# Side-chain replacements in an antibody Fv designed against a peptidyl-prolyl cis-trans isomerase

## Starting design

The starting design was an antibody Fv modelled against a peptidyl-prolyl cis-trans isomerase. Every structure and binding outcome below was computed, and none was measured.

Target sequence: MKVATISTNKGDIRLELFADKAPKTVANFEKLASEGFYDGLKFHRVIEDFMIQTGCPNGTGTGGPGYTFEDEFHPELKHSGPGVLSMANAGPNTNGSQFFITHVKTDWLDGKHSVFGQVIGDSQDVVDSIQQGDVMEKVSVTEE

Starting Fv: VH: QVQLLESGAVLARPGTSVKISCKASGFDFTKYRIHWVKQRPGQGLEWIGGNYVKFDNIMYDPKFQGRVTITADTSTSTVFMELSSLRSEDTAVYYCARLNPLERDYWGQGTLVTVSS VL: DIQMTQSPSSLSASVGDRVTITCKASQDLFKVLSWYQQKPEKAPKSLIYYADHLVDGVPSRFSGSGSGTDYTLTISSLQPEDFATYYCLQLDSFPYTFGGGTKVEIK

A model of the two together, with the target as the first chain:
Amino acid sequence: MKVATISTNKGDIRLELFADKAPKTVANFEKLASEGFYDGLKFHRVIEDFMIQTGCPNGTGTGGPGYTFEDEFHPELKHSGPGVLSMANAGPNTNGSQFFITHVKTDWLDGKHSVFGQVIGDSQDVVDSIQQGDVMEKVSVTEE
Amino acid sequence: QVQLLESGAVLARPGTSVKISCKASGFDFTKYRIHWVKQRPGQGLEWIGGNYVKFDNIMYDPKFQGRVTITADTSTSTVFMELSSLRSEDTAVYYCARLNPLERDYWGQGTLVTVSS
Amino acid sequence: DIQMTQSPSSLSASVGDRVTITCKASQDLFKVLSWYQQKPEKAPKSLIYYADHLVDGVPSRFSGSGSGTDYTLTISSLQPEDFATYYCLQLDSFPYTFGGGTKVEIK
């Protein structure tokens, strides 16, 4: 099981990554994490009772990793509750580095944003505590 | 039923302080930010601030920073707003509210604060 | 801070008229905008959330639309009970900001 750990100034967020159902999206996230791309990036967009968004290298929501890639949808991967890890985008097939984690069910996003992971354990409390400007100090992926 | 019940109307003198209560029932109020909204007579609505009790996270509009203190008592499910150094422009109705981007909101009935010399 | 420009500030209309009210934000709200109705000496009442989701129990003559910076509340056929003041509110980022309000009056 691939597990992402996002160490923040508010604590750690631990996520299962769905490498079998979203292999391209997970591979992209894992690559960027291993390169230190996410280290030091802030949660530039936090909408209370909805989601937290991050992964923009310039902190404005307009940045990415210098490339885009296709949407990767799976029938079993839906925005079905809190703690869903999904790609932010600017429309179809514009995935880059930005992602969000849900506070609540956001099922109108199904088929529009590629789900690739889920919060595990009790780290949803960390997700729920994040405010705009909080920081991802380190992002790592391990096999557990 | 979700309900927010505010304390009664207050008549106060300039330079004094007032503390308004908002008692929550029908939900776990610690899992939501409880907001405060001001409305002067005949004027629009103005967000003051709000408290997310579970994380002890309090936000204020900068216009109110320094004169408003928002607190909570979890044992009574009550949120408070204290406004100090009262002026005539503080005469307003003050609402507490549970605001949500993805559902309906819930509002208290409003507390009239009248500041007179 | 996100500036919310609501227009018109007031309008006069007859029962049965189609009424439109707009809110323009100084930055993208990603549809995180709510609409309220307020009658004198009453708390605001929720009409619309997430730009276009009708609150349960609100009559279907009310609808919301928009994305980005531009949002609209529409009343398709104005009824006597709809004469009130209407507000938008952005819930995208703190400080939360209301539009200036639109008073809908009997012509």

Heavy- and light-chain residues carry the prefixes H: and L: and are numbered sequentially along each chain, without an antibody numbering scheme. Unprefixed residues belong to the target.

H:P101, H:L102, L:V32 and L:Y50 covered a hydrophobic patch formed by I47, F50 and W108, with L:Y50 also hydrogen-bonded to W108. Salt bridges joined H:R33 to E48, H:K54 to D125 and L:D92 to R45. L:F30 lay against R45, H:F55 against helical D128 and S129, and H:N57 against Q131.

Each candidate was made from, and compared with, the best design so far, termed the reference.

## The aromatic patch and the acidic loop

The first candidate, H:H35R + L:Y50L, was classified as strongly affinity-reducing in the prediction. H:H35 had made no steady target contact, whereas L:Y50 had engaged F50 and W108. The candidate could not be placed reliably on the target, so its contacts offered no explanation and neither replacement could be singled out.

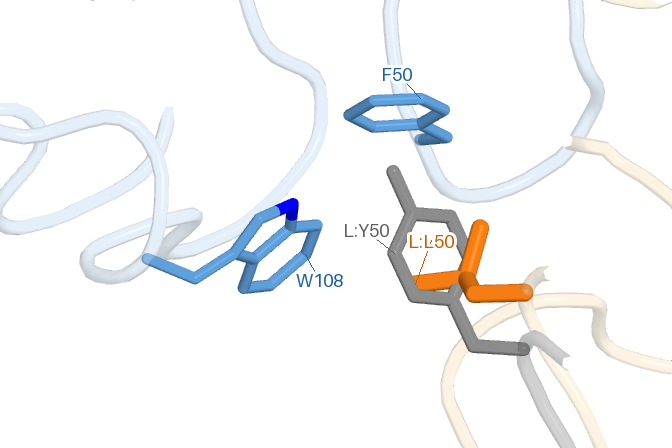
L:Y50L is shown with F50 and W108, with the old side chain gray, the new one orange and target residues blue, as in all close-ups. In every panel, a dashed line is a polar contact in that particular model; the text goes by what most predictions agree on, which may be fewer bonds.

For L:Y96R, predicted binding stayed about where it was. The tyrosine in CDR-L3 had only grazed E48, and arginine formed a salt bridge with it. The cost of desolvating the charges may have offset the gain, and the reference was kept.

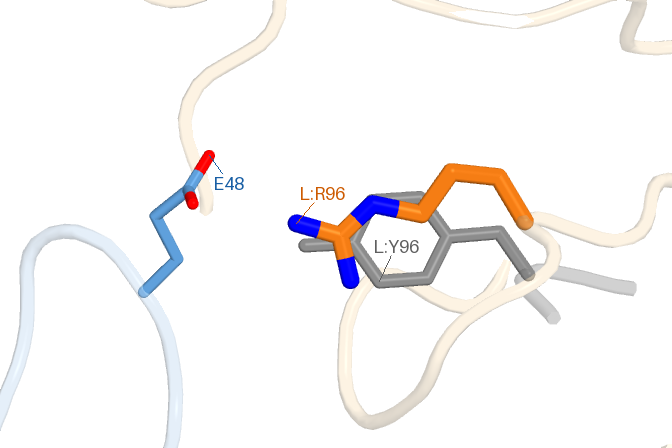
L:Y96R is shown beside E48.

H:Y52K was flagged as raising predicted affinity and became the reference. In CDR-H2, faint tyrosine contacts with E48 and D128 gave way to lysine salt bridges with both E48 and D49, although H:R33 lost its packing against E48. A flexible cation probably suited this loop of adjacent carboxylates better than a neutral ring.

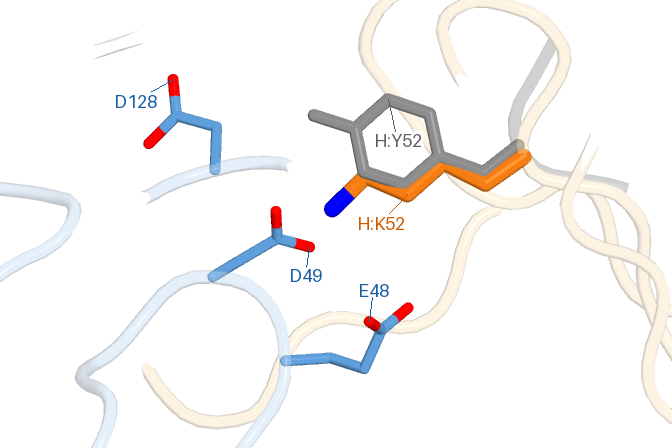
H:Y52K is shown with E48, D49 and D128.

Once L:Y50E was introduced, the Fv became a much weaker binder in the model. Tyrosine had rested against F50 and W108, but glutamate only brushed W108. Both H:K52 salt bridges disappeared, despite new contacts from H:F55 to D125 and H:N100 to D49. A carboxylate was probably a poor substitute for a ring on this aromatic surface.

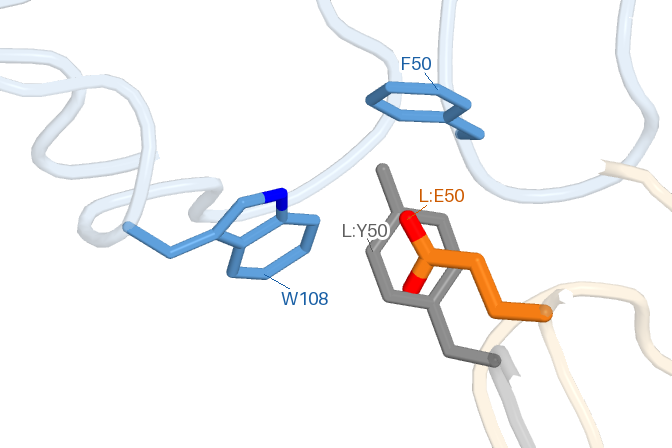
L:Y50E is shown with F50 and W108.

## The strand from R45 to I47

H:E103S + L:D92V was classified as affinity-enhancing in the prediction and became the reference. Neither side chain at H:103 made steady target contact, while L:92 exchanged its R45 salt bridge for light contact with V46 and I47. H:R33 regained packing against E48, H:P101 shifted from I47 and E48 to D49, and L:F94 left E48. Removing two negative charges may have helped at this largely acidic site, but the individual effects were not separated.

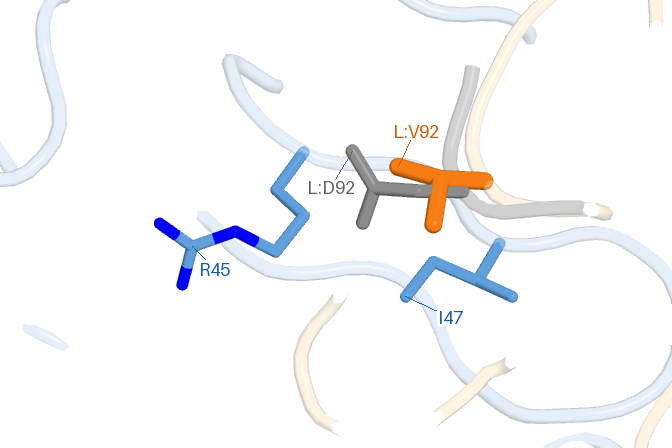
L:D92V is shown with R45 and I47.

With L:F30Q + L:V32Y, predicted binding became far worse. Both new CDR-L1 side chains kept their predecessors' contacts, L:30 with R45 and L:32 with I47 and F50, and each added a hydrogen bond to R45. Elsewhere, H:K52 and H:P101 lost D49 and H:R33 lost its packing against E48, while all three found other partners. The bulkier tyrosine may have displaced the Fv, although the loss of phenylalanine could also have contributed.

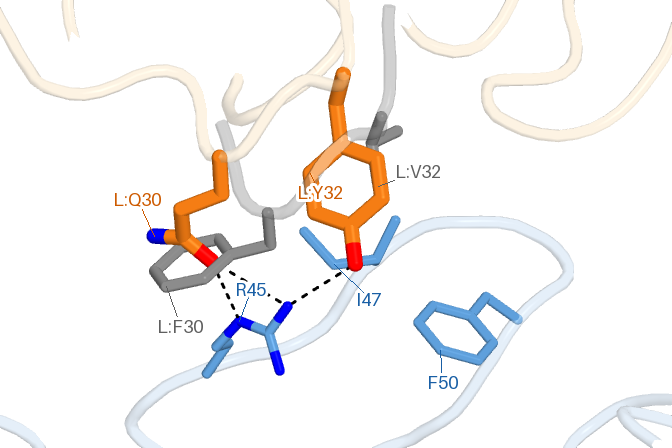
L:F30Q + L:V32Y is shown with R45, I47 and F50.

## Around Q131, D49 and W108

Predicted affinity was flagged as essentially flat for H:N57S + L:K31L, and the pair was not retained. Serine, like asparagine, only skimmed Q131, and neither side chain at L:31 contacted the target steadily. Both positions appeared peripheral.

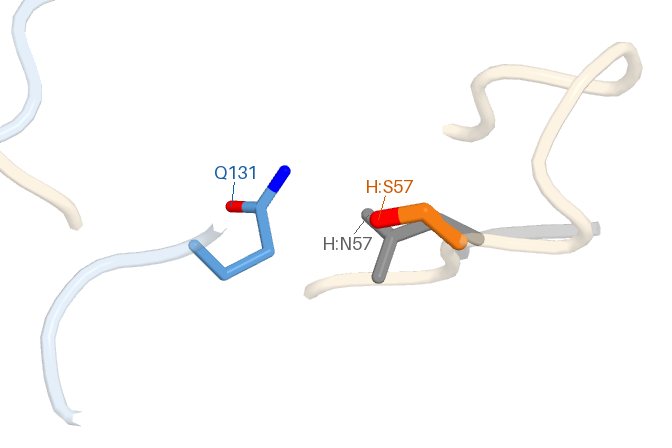
H:N57S is shown beside Q131.

Once H:N100R was introduced, the modelled Fv bound neither appreciably more tightly nor more weakly. A marginal asparagine contact with D49 became packing and a salt bridge. Because H:K52 already paired with D49, a second cation may have had little to add. Asparagine was kept.

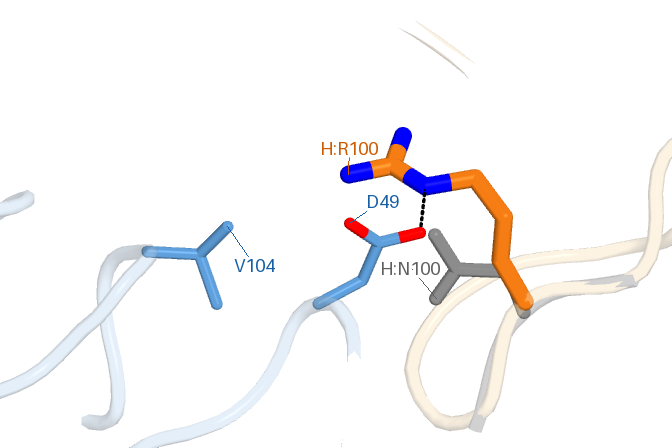
H:N100R is shown with D49 and V104.

L:H53R was classified as improving predicted affinity and became the reference. The histidine in CDR-L2 had made no steady target contact, whereas arginine reached W108 and lay against it. Its long chain and flat guanidinium group suit an indole ring and plausibly extended coverage of the aromatic patch.

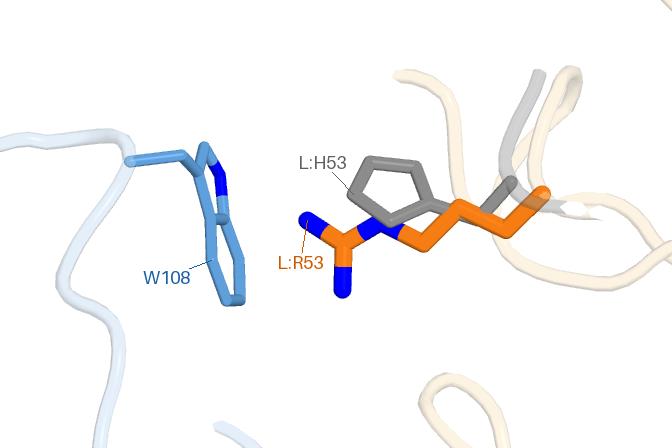
L:H53R is shown beside W108.

For H:N57R + H:L99F, predicted binding worsened. Arginine kept the Q131 contact and added hydrogen bonds to Q131 and the S129 backbone, but brought its positive charge near K10. H:99 remained at the fringe of D49, and H:K52 recovered an E48 salt bridge that the reference no longer showed. Charge repulsion or the added phenylalanine bulk could have outweighed these gains.

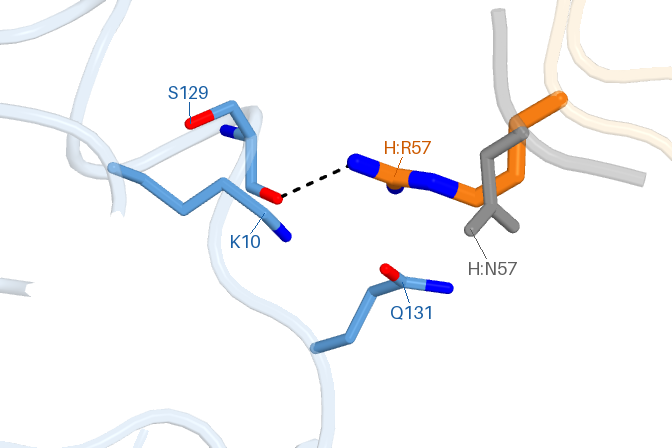
H:N57R is shown with K10, S129 and Q131.

H:N57F + L:Y96D was flagged as lowering predicted affinity. Phenylalanine lay against Q131 as asparagine had, L:96 lost its faint E48 contact, and H:K52 again bridged to E48. An aspartate near the acidic loop may have been unfavorable, but its effect was not isolated.

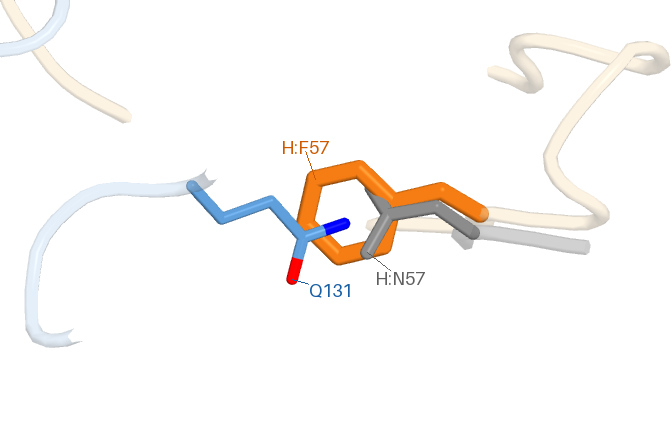
H:N57F is shown beside Q131.

## Around I47, E48 and F50

Once L:Y50H + L:Y96L was introduced, the Fv became a weaker predicted binder. Histidine still met W108 but lost the hydrogen bond and the F50 contact, while leucine at L:96 no longer reached E48. Together with the effect of L:Y50E alone, this suggested that the smaller ring covered too little of the patch, though L:Y96L may have shared responsibility.

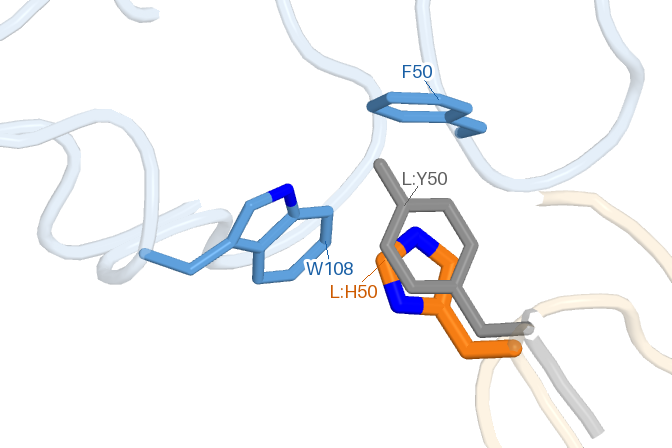
L:Y50H is shown with F50 and W108.

L:V32L was classified as strongly affinity-reducing in the prediction. Leucine contacted I47 and F50 just as valine had, and H:K52 gained the E48 bridge, but L:Y50 lost F50 and H:P101 lost D49. As with the earlier tyrosine at L:32, a larger side chain may have pushed neighboring residues off the target.

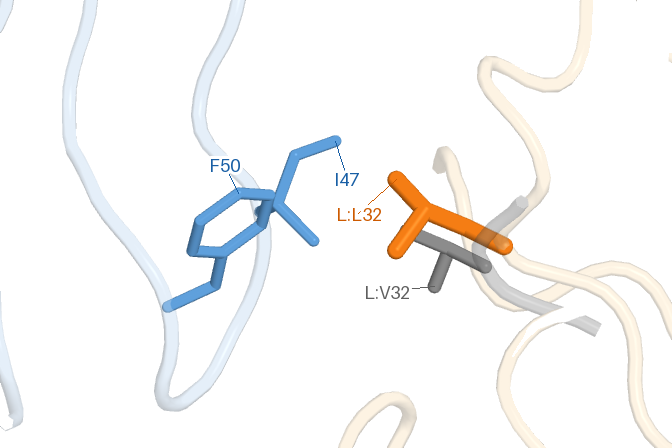
L:V32L is shown with I47 and F50.

With H:K54H + H:P101H, predicted binding deteriorated sharply. At H:54, the D125 salt bridge became a hydrogen bond. At H:101, proline had fitted against I47, E48 and D49, whereas histidine met I47 and F50 and hydrogen-bonded to the E48 backbone. H:K52 gained the E48 bridge, but L:Y50 lost F50 and H:N57 lost Q131. Either the lost charge or the replacement of a compact, rigid CDR-H3 residue could have accounted for the decline.

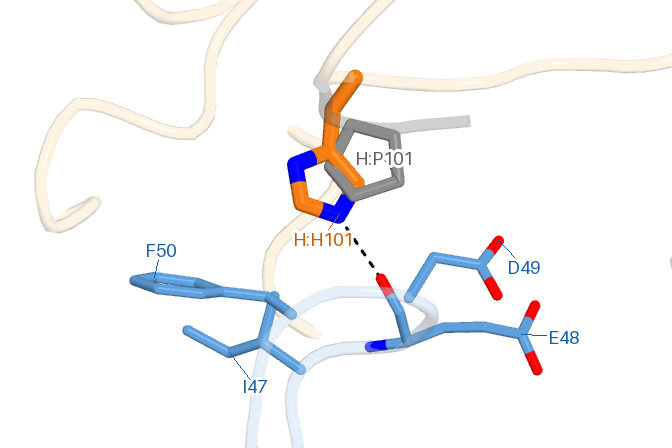
H:P101H is shown with I47, E48, D49 and F50.

H:L102V was flagged as reducing predicted affinity. Valine retained contact with F50 and W108, but the hydrogen bond from L:Y50 to W108 and the H:N57 contact with Q131 were lost. The shorter side chain probably filled the space less well and altered how the Fv sat.

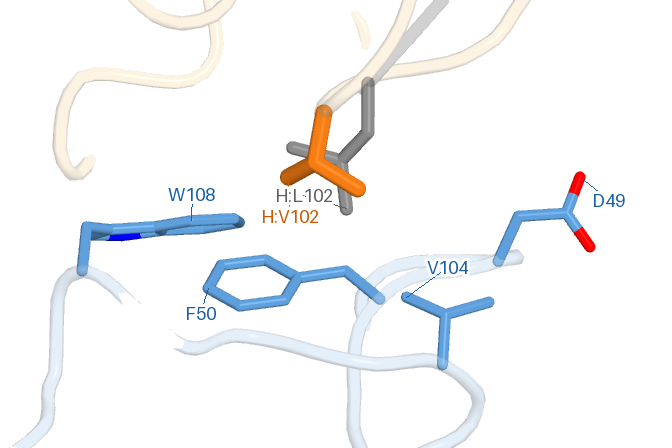
H:L102V is shown with D49, F50, V104 and W108.

Once L:L91W was introduced, the modelled Fv bound more weakly. Tryptophan, like leucine, made only marginal contact with I47, and the same L:Y50 hydrogen bond and H:N57 contact disappeared. The large ring may have disturbed neighboring loops without covering more of the target.

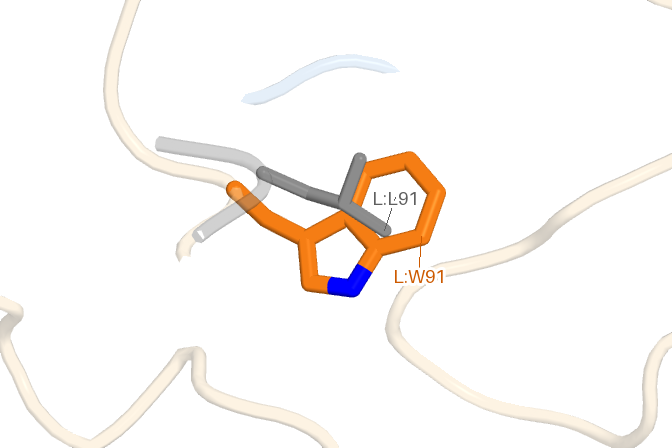
L:L91W is shown, with no target residue close enough to be drawn.

H:R33K was classified as affinity-reducing in the prediction. Lysine preserved the E48 salt bridge but not the packing that arginine had provided. H:P101 lost D49, while H:F55 gained contact with D125 and H:N57 hydrogen-bonded to the S129 backbone. The broad guanidinium group apparently contributed shape as well as charge.

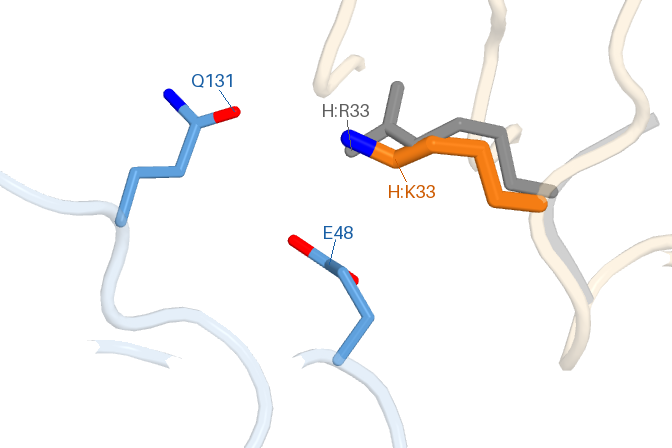
H:R33K is shown with E48 and Q131.

## Final design and interface preferences

The best design carried H:Y52K + H:E103S + L:H53R + L:D92V. It was predicted to bind far better than the starting Fv, with a confidently modelled interface.

Final Fv: VH: QVQLLESGAVLARPGTSVKISCKASGFDFTKYRIHWVKQRPGQGLEWIGGNKVKFDNIMYDPKFQGRVTITADTSTSTVFMELSSLRSEDTAVYYCARLNPLSRDYWGQGTLVTVSS VL: DIQMTQSPSSLSASVGDRVTITCKASQDLFKVLSWYQQKPEKAPKSLIYYADRLVDGVPSRFSGSGSGTDYTLTISSLQPEDFATYYCLQLVSFPYTFGGGTKVEIK

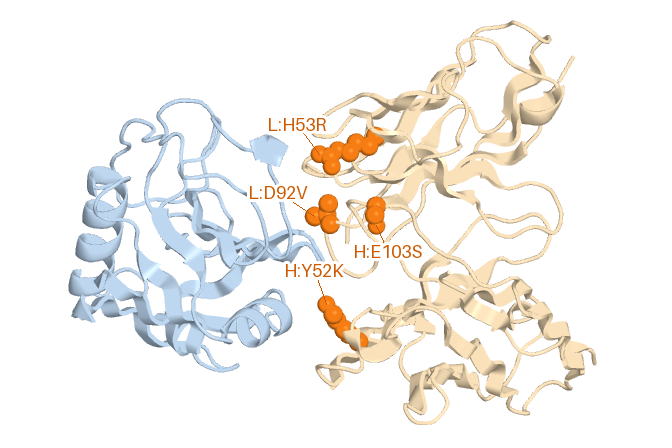
The final complex is shown with the target pale blue, the Fv pale orange and the side chains that differ from the start as orange spheres.

On the I47, F50 and W108 patch, the predictions favored closely sized side chains: tyrosine at L:50, leucine at H:102 and a small valine at L:32, with arginine at L:53 adding contact to W108. The best design also had proline at H:101 and valine at L:92 against I47, and phenylalanine at L:30 against R45, although these positions were varied only in pairs.

At the acidic loop, they favored arginine at H:33 for E48 and lysine at H:52 for D49. H:K54 and H:F55 held the helix at D125, D128 and S129, but neither was varied alone. Further salt bridges from L:96 or H:100 brought no clear predicted benefit.

The predictions disfavored extra bulk at L:32 or L:91, a shorter side chain at H:102, a carboxylate at L:50 and, less certainly, a cation near K10. Added hydrogen bonds did not rescue candidates that lost the fit around F50, W108 or the acidic loop.